The target is a GrpB family protein from the FCB group.

Target sequence: MPLVQTKIIPTDTESGISLNNLKKEELGKLFPIIIKDYSDTWPDLYASEAKLLTDSFSHTEIVRIDHIGSTAIPGLKSKPTIDILLQITEQIDISKLKDIFTTLGYLINDHPENPAPHLTYVKGYTSQGFKGQAYHVHIRYGGDWDEIRFRDYLIRHEEIAKEYETLKLELAEKYPNDREAYTASKTEWIERINTLTRKQCNGAQRILDTLPV

Starting nanobody, numbered sequentially along the chain: EVQLLESGGGEVQPGGSLRLSCAASGFTFSYTTMSWYRQAPGKQREWVSTIINGDVTLYAESVKGRFTISRDNAKNTLYLQMSSLRAEDTAVYYCAKLPPGQVYFNVGSPDGLYWGQGTLVTVKP

Backbone model:
Amino acid sequence: MPLVQTKIIPTDTESGISLNNLKKEELGKLFPIIIKDYSDTWPDLYASEAKLLTDSFSHTEIVRIDHIGSTAIPGLKSKPTIDILLQITEQIDISKLKDIFTTLGYLINDHPENPAPHLTYVKGYTSQGFKGQAYHVHIRYGGDWDEIRFRDYLIRHEEIAKEYETLKLELAEKYPNDREAYTASKTEWIERINTLTRKQCNGAQRILDTLPV
Amino acid sequence: EVQLLESGGGEVQPGGSLRLSCAASGFTFSYTTMSWYRQAPGKQREWVSTIINGDVTLYAESVKGRFTISRDNAKNTLYLQMSSLRAEDTAVYYCAKLPPGQVYFNVGSPDGLYWGQGTLVTVKP
């Protein structure tokens, strides 16, 4: 089963000027692509936000919470966005979840093409640009997600992580204000890794399937 | 090779206290996510508490206010201070090393986590 590549593009605001009303060029200047050195504060920022999120839910409503994306890979230069994967149970009330995220200061960034429940929340985006620490929270039901395998693979394979870092630095220089082009240019590389990690899992299963009974 | 060795279990009266320890080796202990889980007879293993990056602590609702997770990085040791113990706290308690940034709350924890052998806590009825 092919996995859908998930990407976060913040499009909403509640300021006097809606971010949805801005042209792509204006959004690109408002939220430029900036790659920073790895910061030891990123795990701490994740841990604090993870506590805030998990304290807002019953532990029977959530499966697990993970630090994902480039800031979860020690030593890797990246955009300083803290990406969080929050896996929920089917018992959760989606309306309640939306209210909780709104109360915590998040904006919804729905993408119908993302896996169900198609919800992503972002914080740190304003009509005047970035403000404070940027967070992206990806909402998923429990499952075997590419984002987790991708993180774990890059942690284990420093040489591949450096290849990704080099690509990101080149793309940020080429497309500093074109988030769509930057993201699209990474997708093929990311999908190659995702295919590899899925293949390793399937290969192990195929070997077991062919062993004598 | 990751090794985790729990100790400090035993029998205790209701309302009593115990302190569990987990000696860790084979990895850089500082800033590793560490957790306690427990498994009562005939039940699935359940999450009890997690400490992230040395400072941030999380607790299952059933133990909040009664249990305290802590670590001593100089001794590579994780602790669980248990107080106001109840009969339902009777279980084998397991120390777990988690990958960075991961916290597992629900039953059916993923395979591939590093577990200790466990230490039995019995709270007499």

Every structure and binding effect described here is a computer prediction, not a measurement.

## Round 1: N53P

Does N53P, in the binder's CDR2, gain or lose affinity compared with the starting design, our first baseline?

Prediction: It loses a great deal of affinity.

In the baseline, N53 rests against the target's P43 and hydrogen bonds to both the P43 backbone and neighboring D44. The proline variant cannot be placed reliably on the target. Proline has no hydrogen bond donor and restricts the backbone, and either could explain the loss. N53 stays.

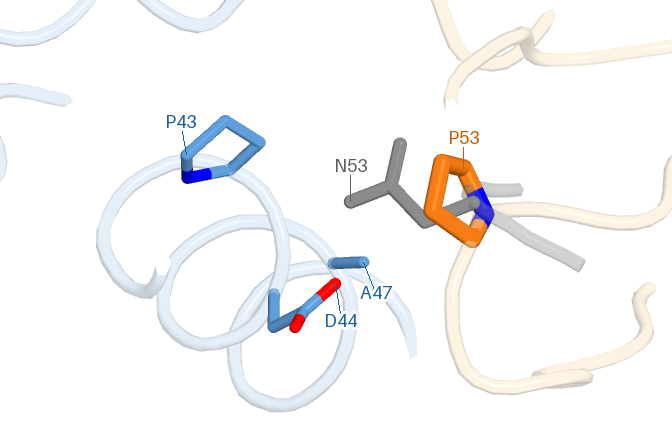
N53P near target P43, D44 and A47, with the old side chain in gray, the new one in orange and target residues in blue. Throughout, dashed lines are the polar contacts of just the one model drawn; some don't hold up in repeat predictions, and the text doesn't count them.

## Round 2: Q102E

How does predicted affinity change with Q102E in CDR3?

Prediction: It falls.

The binder's Q102 hydrogen bonds to target R64 and lies against target R151. Glutamate might seem a natural partner for these arginines, yet no dependable binding mode emerges. Target D66 is also nearby, so repulsion between like charges may outweigh the attraction. The edit is dropped.

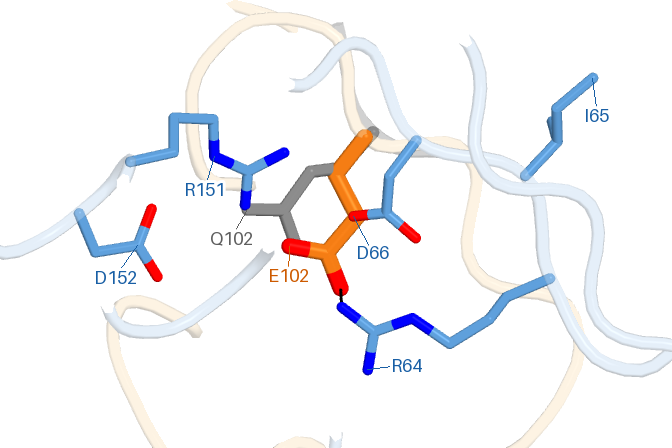
Q102E with target R64, D66, R151 and D152.

## Round 3: Q102S

Is binding gained or reduced with Q102S at the same position?

Prediction: Gained, by a wide margin.

Serine trades glutamine's contacts with target R64 and R151 for a hydrogen bond to target D66. Elsewhere, binder F105 picks up contact with target V63, while binder N53 loses its bond to target D44. A short, neutral hydroxyl side chain probably fits more easily into this patch of mixed charge. Q102S joins the baseline.

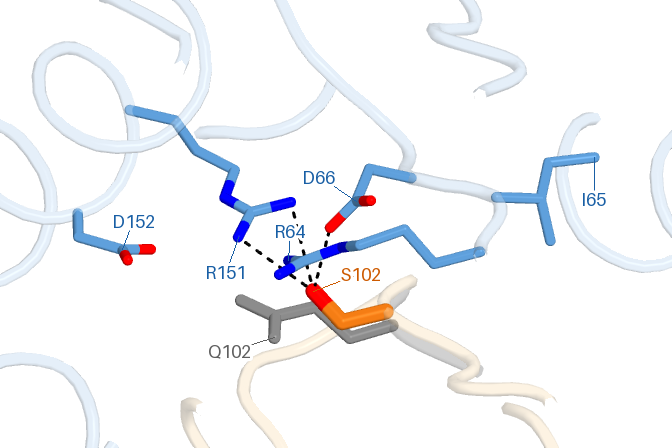
Q102S among target R64, D66 and R151.

## Round 4: T57E

Does the CDR2 edit T57E gain or lose affinity against the new baseline?

Prediction: Neither; affinity is about the same.

Binder T57 hydrogen bonds to target K51 through its backbone, and E57 does likewise, which may be why the side chain matters little. The new charge forms no salt bridge with that lysine. A bond also appears between the binder's P100 backbone and target R151, without evident benefit. The baseline keeps T57.

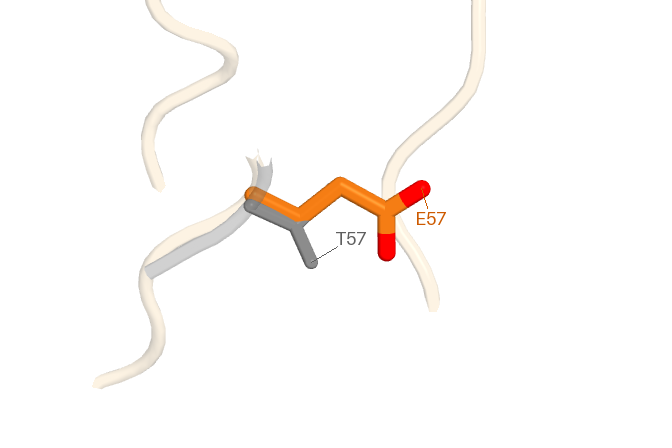
T57E, with no target residue close enough to be drawn.

## Round 5: G101W

What happens to predicted affinity with G101W in CDR3?

Prediction: It falls sharply.

The backbone of binder G101 hydrogen bonds to target Y46. With tryptophan there, the binder finds no convincing position on the target. Glycine allows close approach and backbone angles that other residues disfavor, and a bulky indole probably interferes with one or both. G101 stays.

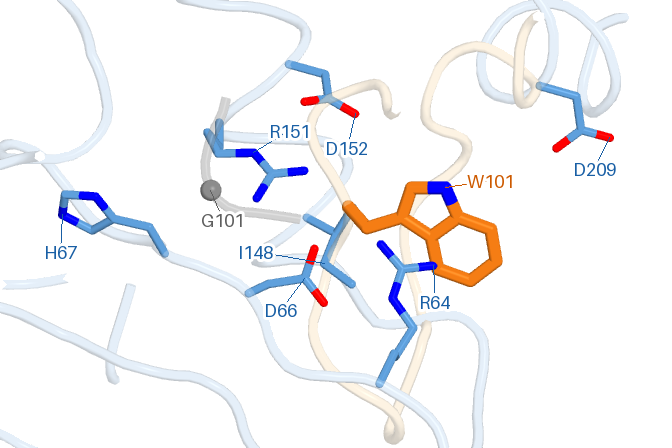
G101W laid onto the baseline's pose, near target D66, H67, I148 and R151.

## Round 6: G101L/Y104L/Y114F

Is binding gained or reduced with the CDR3 edits G101L/Y104L/Y114F?

Prediction: Greatly reduced.

In the baseline, binder G101 bonds to target Y46, binder Y104 both lies against and hydrogen bonds to target R64, and binder Y114 has no lasting target contact. The variant gives no trustworthy complex. Round 5 makes the lost glycine a suspect, but the three effects cannot be separated. None of these edits is kept.

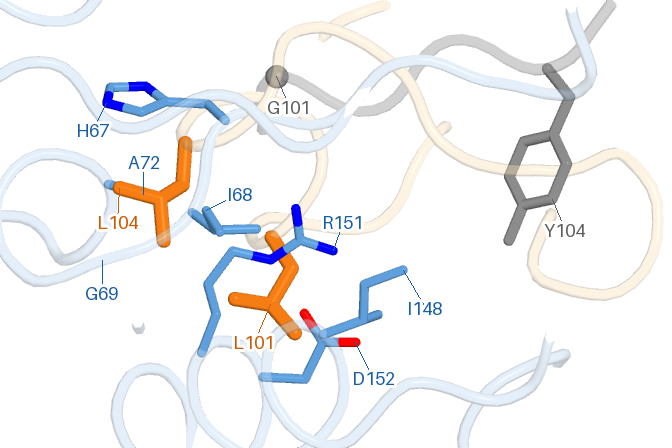
G101L and Y104L laid onto the baseline's pose, with target H67, A72, I148 and R151.

## Round 7: K97Q/F105H/V107S

Does K97Q/F105H/V107S, also in CDR3, gain or lose affinity?

Prediction: It loses affinity.

Binder F105 nestles among target T54, H59, I62, V63 and R64, and its backbone bonds to that of V63. H105 only grazes V63 and R64. Binder position 97 remains without a steady contact, while S107 brushes target V63, where valine made no regular contact.

Elsewhere, binder V103 loses its packing against target I65, and binder N106 gains a bond to the target's H59 backbone. The more polar histidine plausibly suits this site poorly, though its effect is not isolated. The baseline stands.

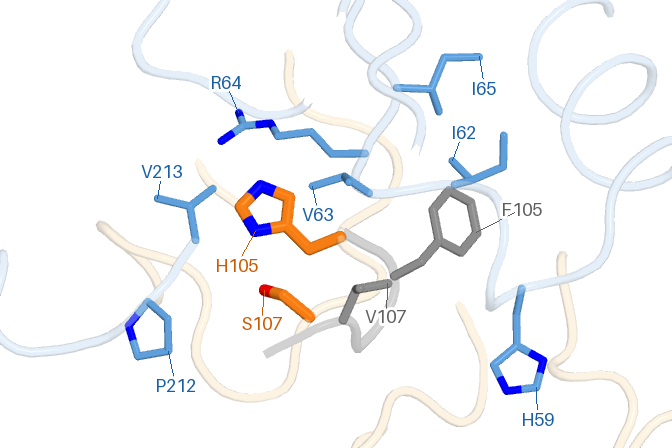
F105H and V107S with target H59, I62, V63 and R64.

## Round 8: L98D

How does predicted affinity respond to L98D in CDR3?

Prediction: It drops steeply.

Binder L98 has no persistent target contact, yet the aspartate variant has no well-defined bound position. The contacts do not explain this. One possibility is that leucine supports the shape of CDR3 in a way a small, charged residue cannot. L98 stays.

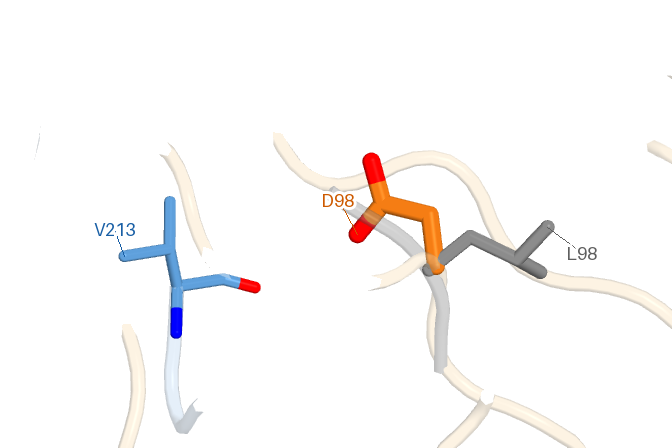
L98D laid onto the baseline's pose, with target V213.

## Round 9: K97I/G101E/Y104W

Is binding gained or reduced when CDR3 carries K97I/G101E/Y104W?

Prediction: Reduced, and by a lot.

Binder K97 makes no steady target contact, but G101 and Y104 engage the target's Y46 and R64, respectively. After the edits, the binder's placement is too uncertain to assign contacts. Replacing the glycine could again be enough, although the other edits may contribute. All three are discarded.

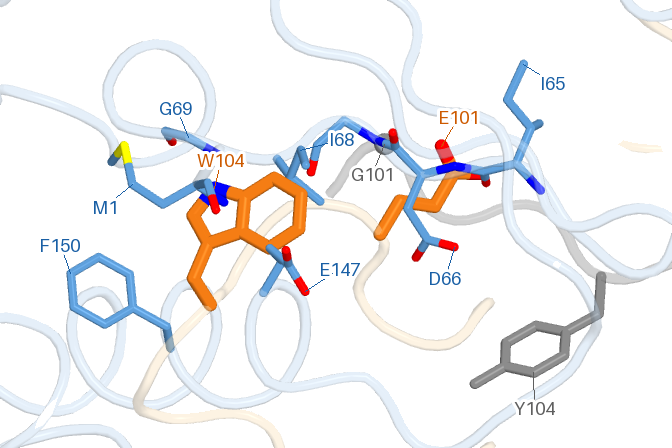
G101E and Y104W laid onto the baseline's pose, with target I65, D66, H67 and F150.

## Round 10: G101M

Does the binder gain or lose affinity with G101M alone?

Prediction: It loses affinity heavily.

This variant does settle on the target, in a shifted position. M101 touches target H67, A72 and R151 and forms a backbone bond with H67. However, glycine's bond to target Y46 is gone, as is binder F105's contact with target H59. Even a flexible side chain seems to fit here only by disturbing the wider interface. Glycine is retained.

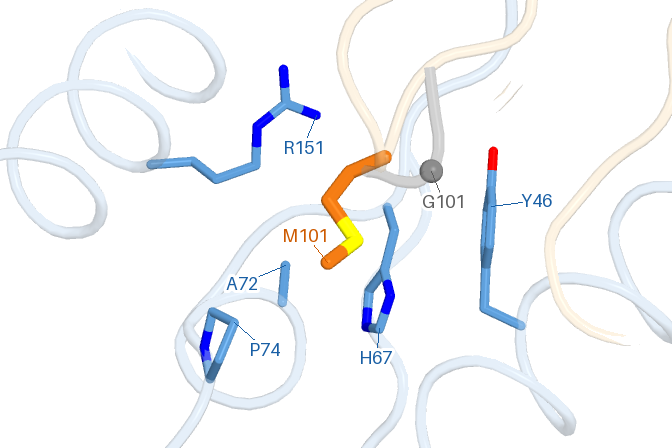
G101M among target Y46, H67, A72, P74 and R151.

## Round 11: S102A/V107I/L113D

What do the CDR3 edits S102A/V107I/L113D do to predicted affinity?

Prediction: They lower it.

Alanine lacks serine's hydrogen bond to target D66 and only skims target R64, I65 and D66. Binder I107 makes faint new contact with target V63, and neither residue at binder position 113 engages the target consistently. Binder N53 regains its bond to target D44. Losing the hydroxyl is a reasonable explanation for the decline, but the accompanying edits leave that uncertain. The baseline is unchanged.

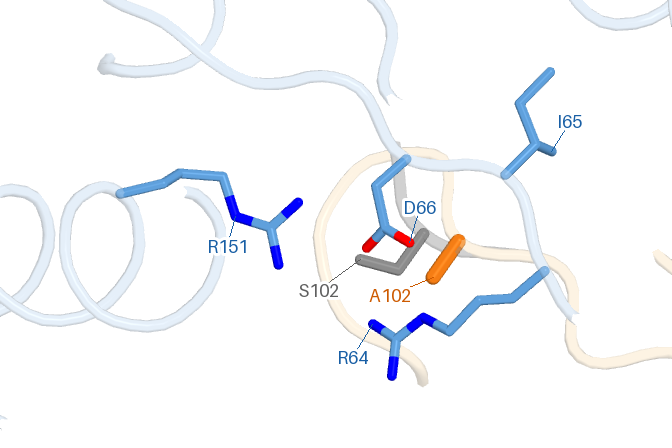
S102A beside target R64, I65, D66 and R151.

## Round 12: N53T

Is binding gained or reduced with N53T in CDR2?

Prediction: Reduced.

Both asparagine and threonine sit against target P43, so the contacts offer no clear explanation. Asparagine's longer, unbranched side chain may present its polar groups better to this target helix. N53 stays.

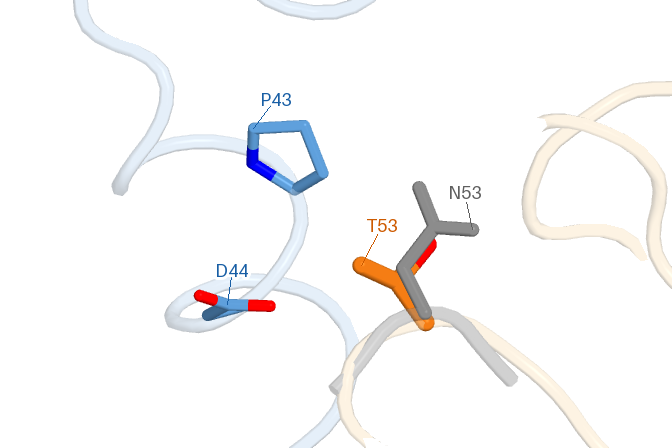
N53T next to target P43 and D44.

## Round 13: K97M

Does K97M, near the start of CDR3, gain or lose affinity?

Prediction: Neither; affinity is roughly conserved.

Neither lysine nor methionine holds a contact with the target. Methionine keeps a long, flexible shape while removing the charge, which suggests that this charge contributes little. The baseline keeps K97.

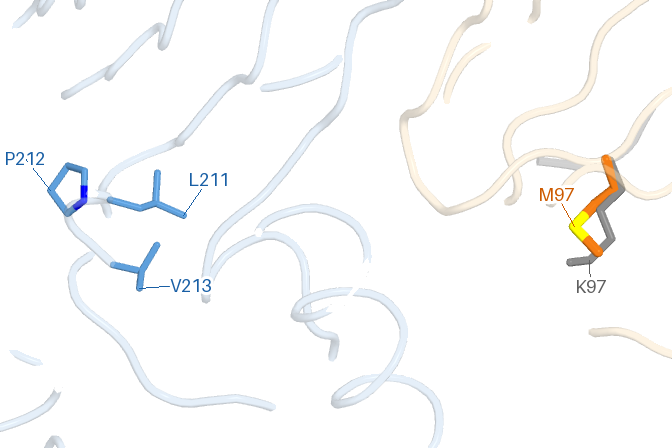
K97M with target L211, P212 and V213.

## Round 14: G101I

How does predicted affinity change with G101I in CDR3?

Prediction: It falls a long way.

Where glycine bonds through its backbone to target Y46, isoleucine leaves the binder without a credible docking position. Branching next to the backbone is probably hard to accommodate. With aromatic, flexible and branched replacements all faring badly, the likely need is for glycine's small size or backbone freedom. The edit is dropped.

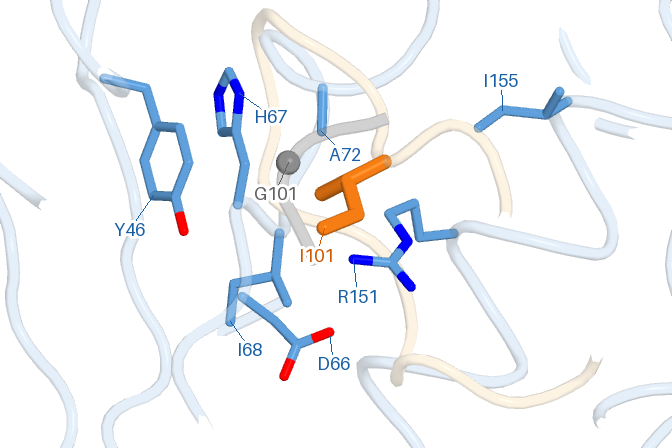
G101I laid onto the baseline's pose, near target Y46, H67, A72 and R151.

## Round 15: I52M

Is binding gained or reduced with I52M in CDR2?

Prediction: Gained.

Both side chains lean on A47 in a target helix, and unbranched methionine may mold to that small nonpolar surface better. The binder's P100 backbone also gains a bond to target R151, but the same bond brings no clear benefit in round 4, so the contacts do not settle the cause. I52M joins Q102S in the baseline.

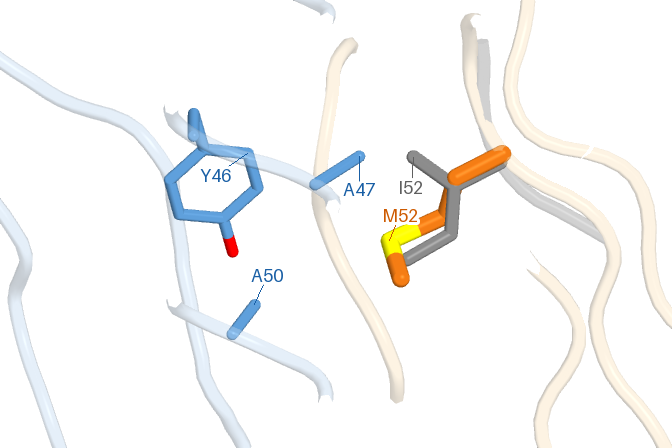
I52M beside target Y46, A47 and A50.

## Round 16: P100L/Y104I/F105I

Does the CDR3 variant P100L/Y104I/F105I gain or lose affinity against this baseline?

Prediction: It gains affinity.

Binder L100 keeps proline's contact with target I155 and its backbone bond to target R151, and also reaches target P74. Binder I104 still lies against target R64, without tyrosine's hydrogen bond. Binder I105 retains contact with target H59 and I62 and the backbone bond to V63, but gives up phenylalanine's packing against T54, V63, R64 and I65.

Elsewhere, binder L58 now meets target T54 and binder S102 bonds to target R64, while the binder's G54 backbone loses a bond to target D44. Leucine's longer nonpolar reach may help, and isoleucine's preference for extended backbones may suit pairing with the target's strand. No single edit can take the credit, and all three are carried forward.

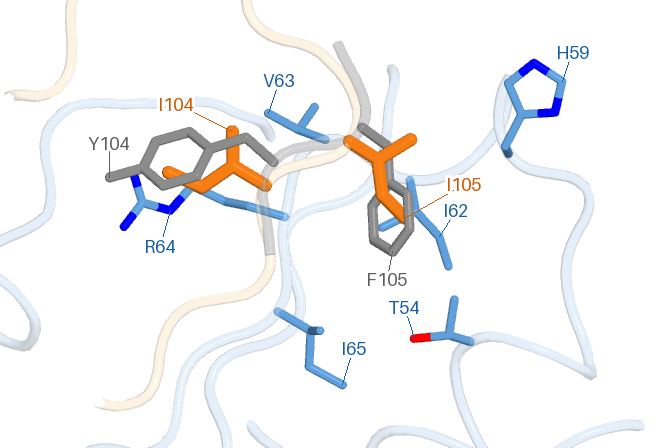
Y104I and F105I with target T54, H59, I62, V63 and R64.

## The best design

The best design carries I52M/P100L/Q102S/Y104I/F105I. It is predicted to bind far better than the starting nanobody, and its interface is modelled with confidence.

Final sequence: EVQLLESGGGEVQPGGSLRLSCAASGFTFSYTTMSWYRQAPGKQREWVSTIMNGDVTLYAESVKGRFTISRDNAKNTLYLQMSSLRAEDTAVYYCAKLPLGSVIINVGSPDGLYWGQGTLVTVKP

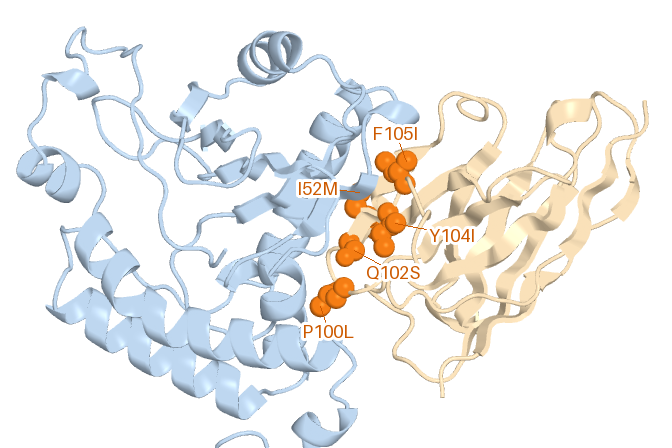
The whole final complex, with the target in pale blue, the binder in pale orange and side chains that differ from the start as orange spheres.

## What this target wants

The predictions favor a CDR3 that runs along the target's strand, with binder G101, V103, I105 and N106 bonding backbone to backbone with target H67, I65 and V63. Within that binder stretch, they favor glycine at 101 and a small, neutral hydrogen bonder at 102, where serine ultimately engages target R64, D66 and R151. Aliphatic side chains at binder positions 100, 104 and 105 do well as a set, meeting target P74 and I155, R64, and H59 and I62, respectively.

CDR2 covers the neighboring target helix. The predictions favor methionine at binder position 52, against target A47 and A50, and asparagine at 53, beside target P43 and D44. Binder V56 and L58 add packing around target K51. In the framework, W47 touches target H59 and K64 forms a salt bridge with target D55. These four supporting positions are untested.

The edits to avoid, by prediction, are replacements of binder G101, proline or threonine at 53, glutamate at 102, and aspartate at 98, even though L98 has no steady target contact. Histidine at 105 and alanine at 102 also look unfavorable, though each is tried only alongside other edits.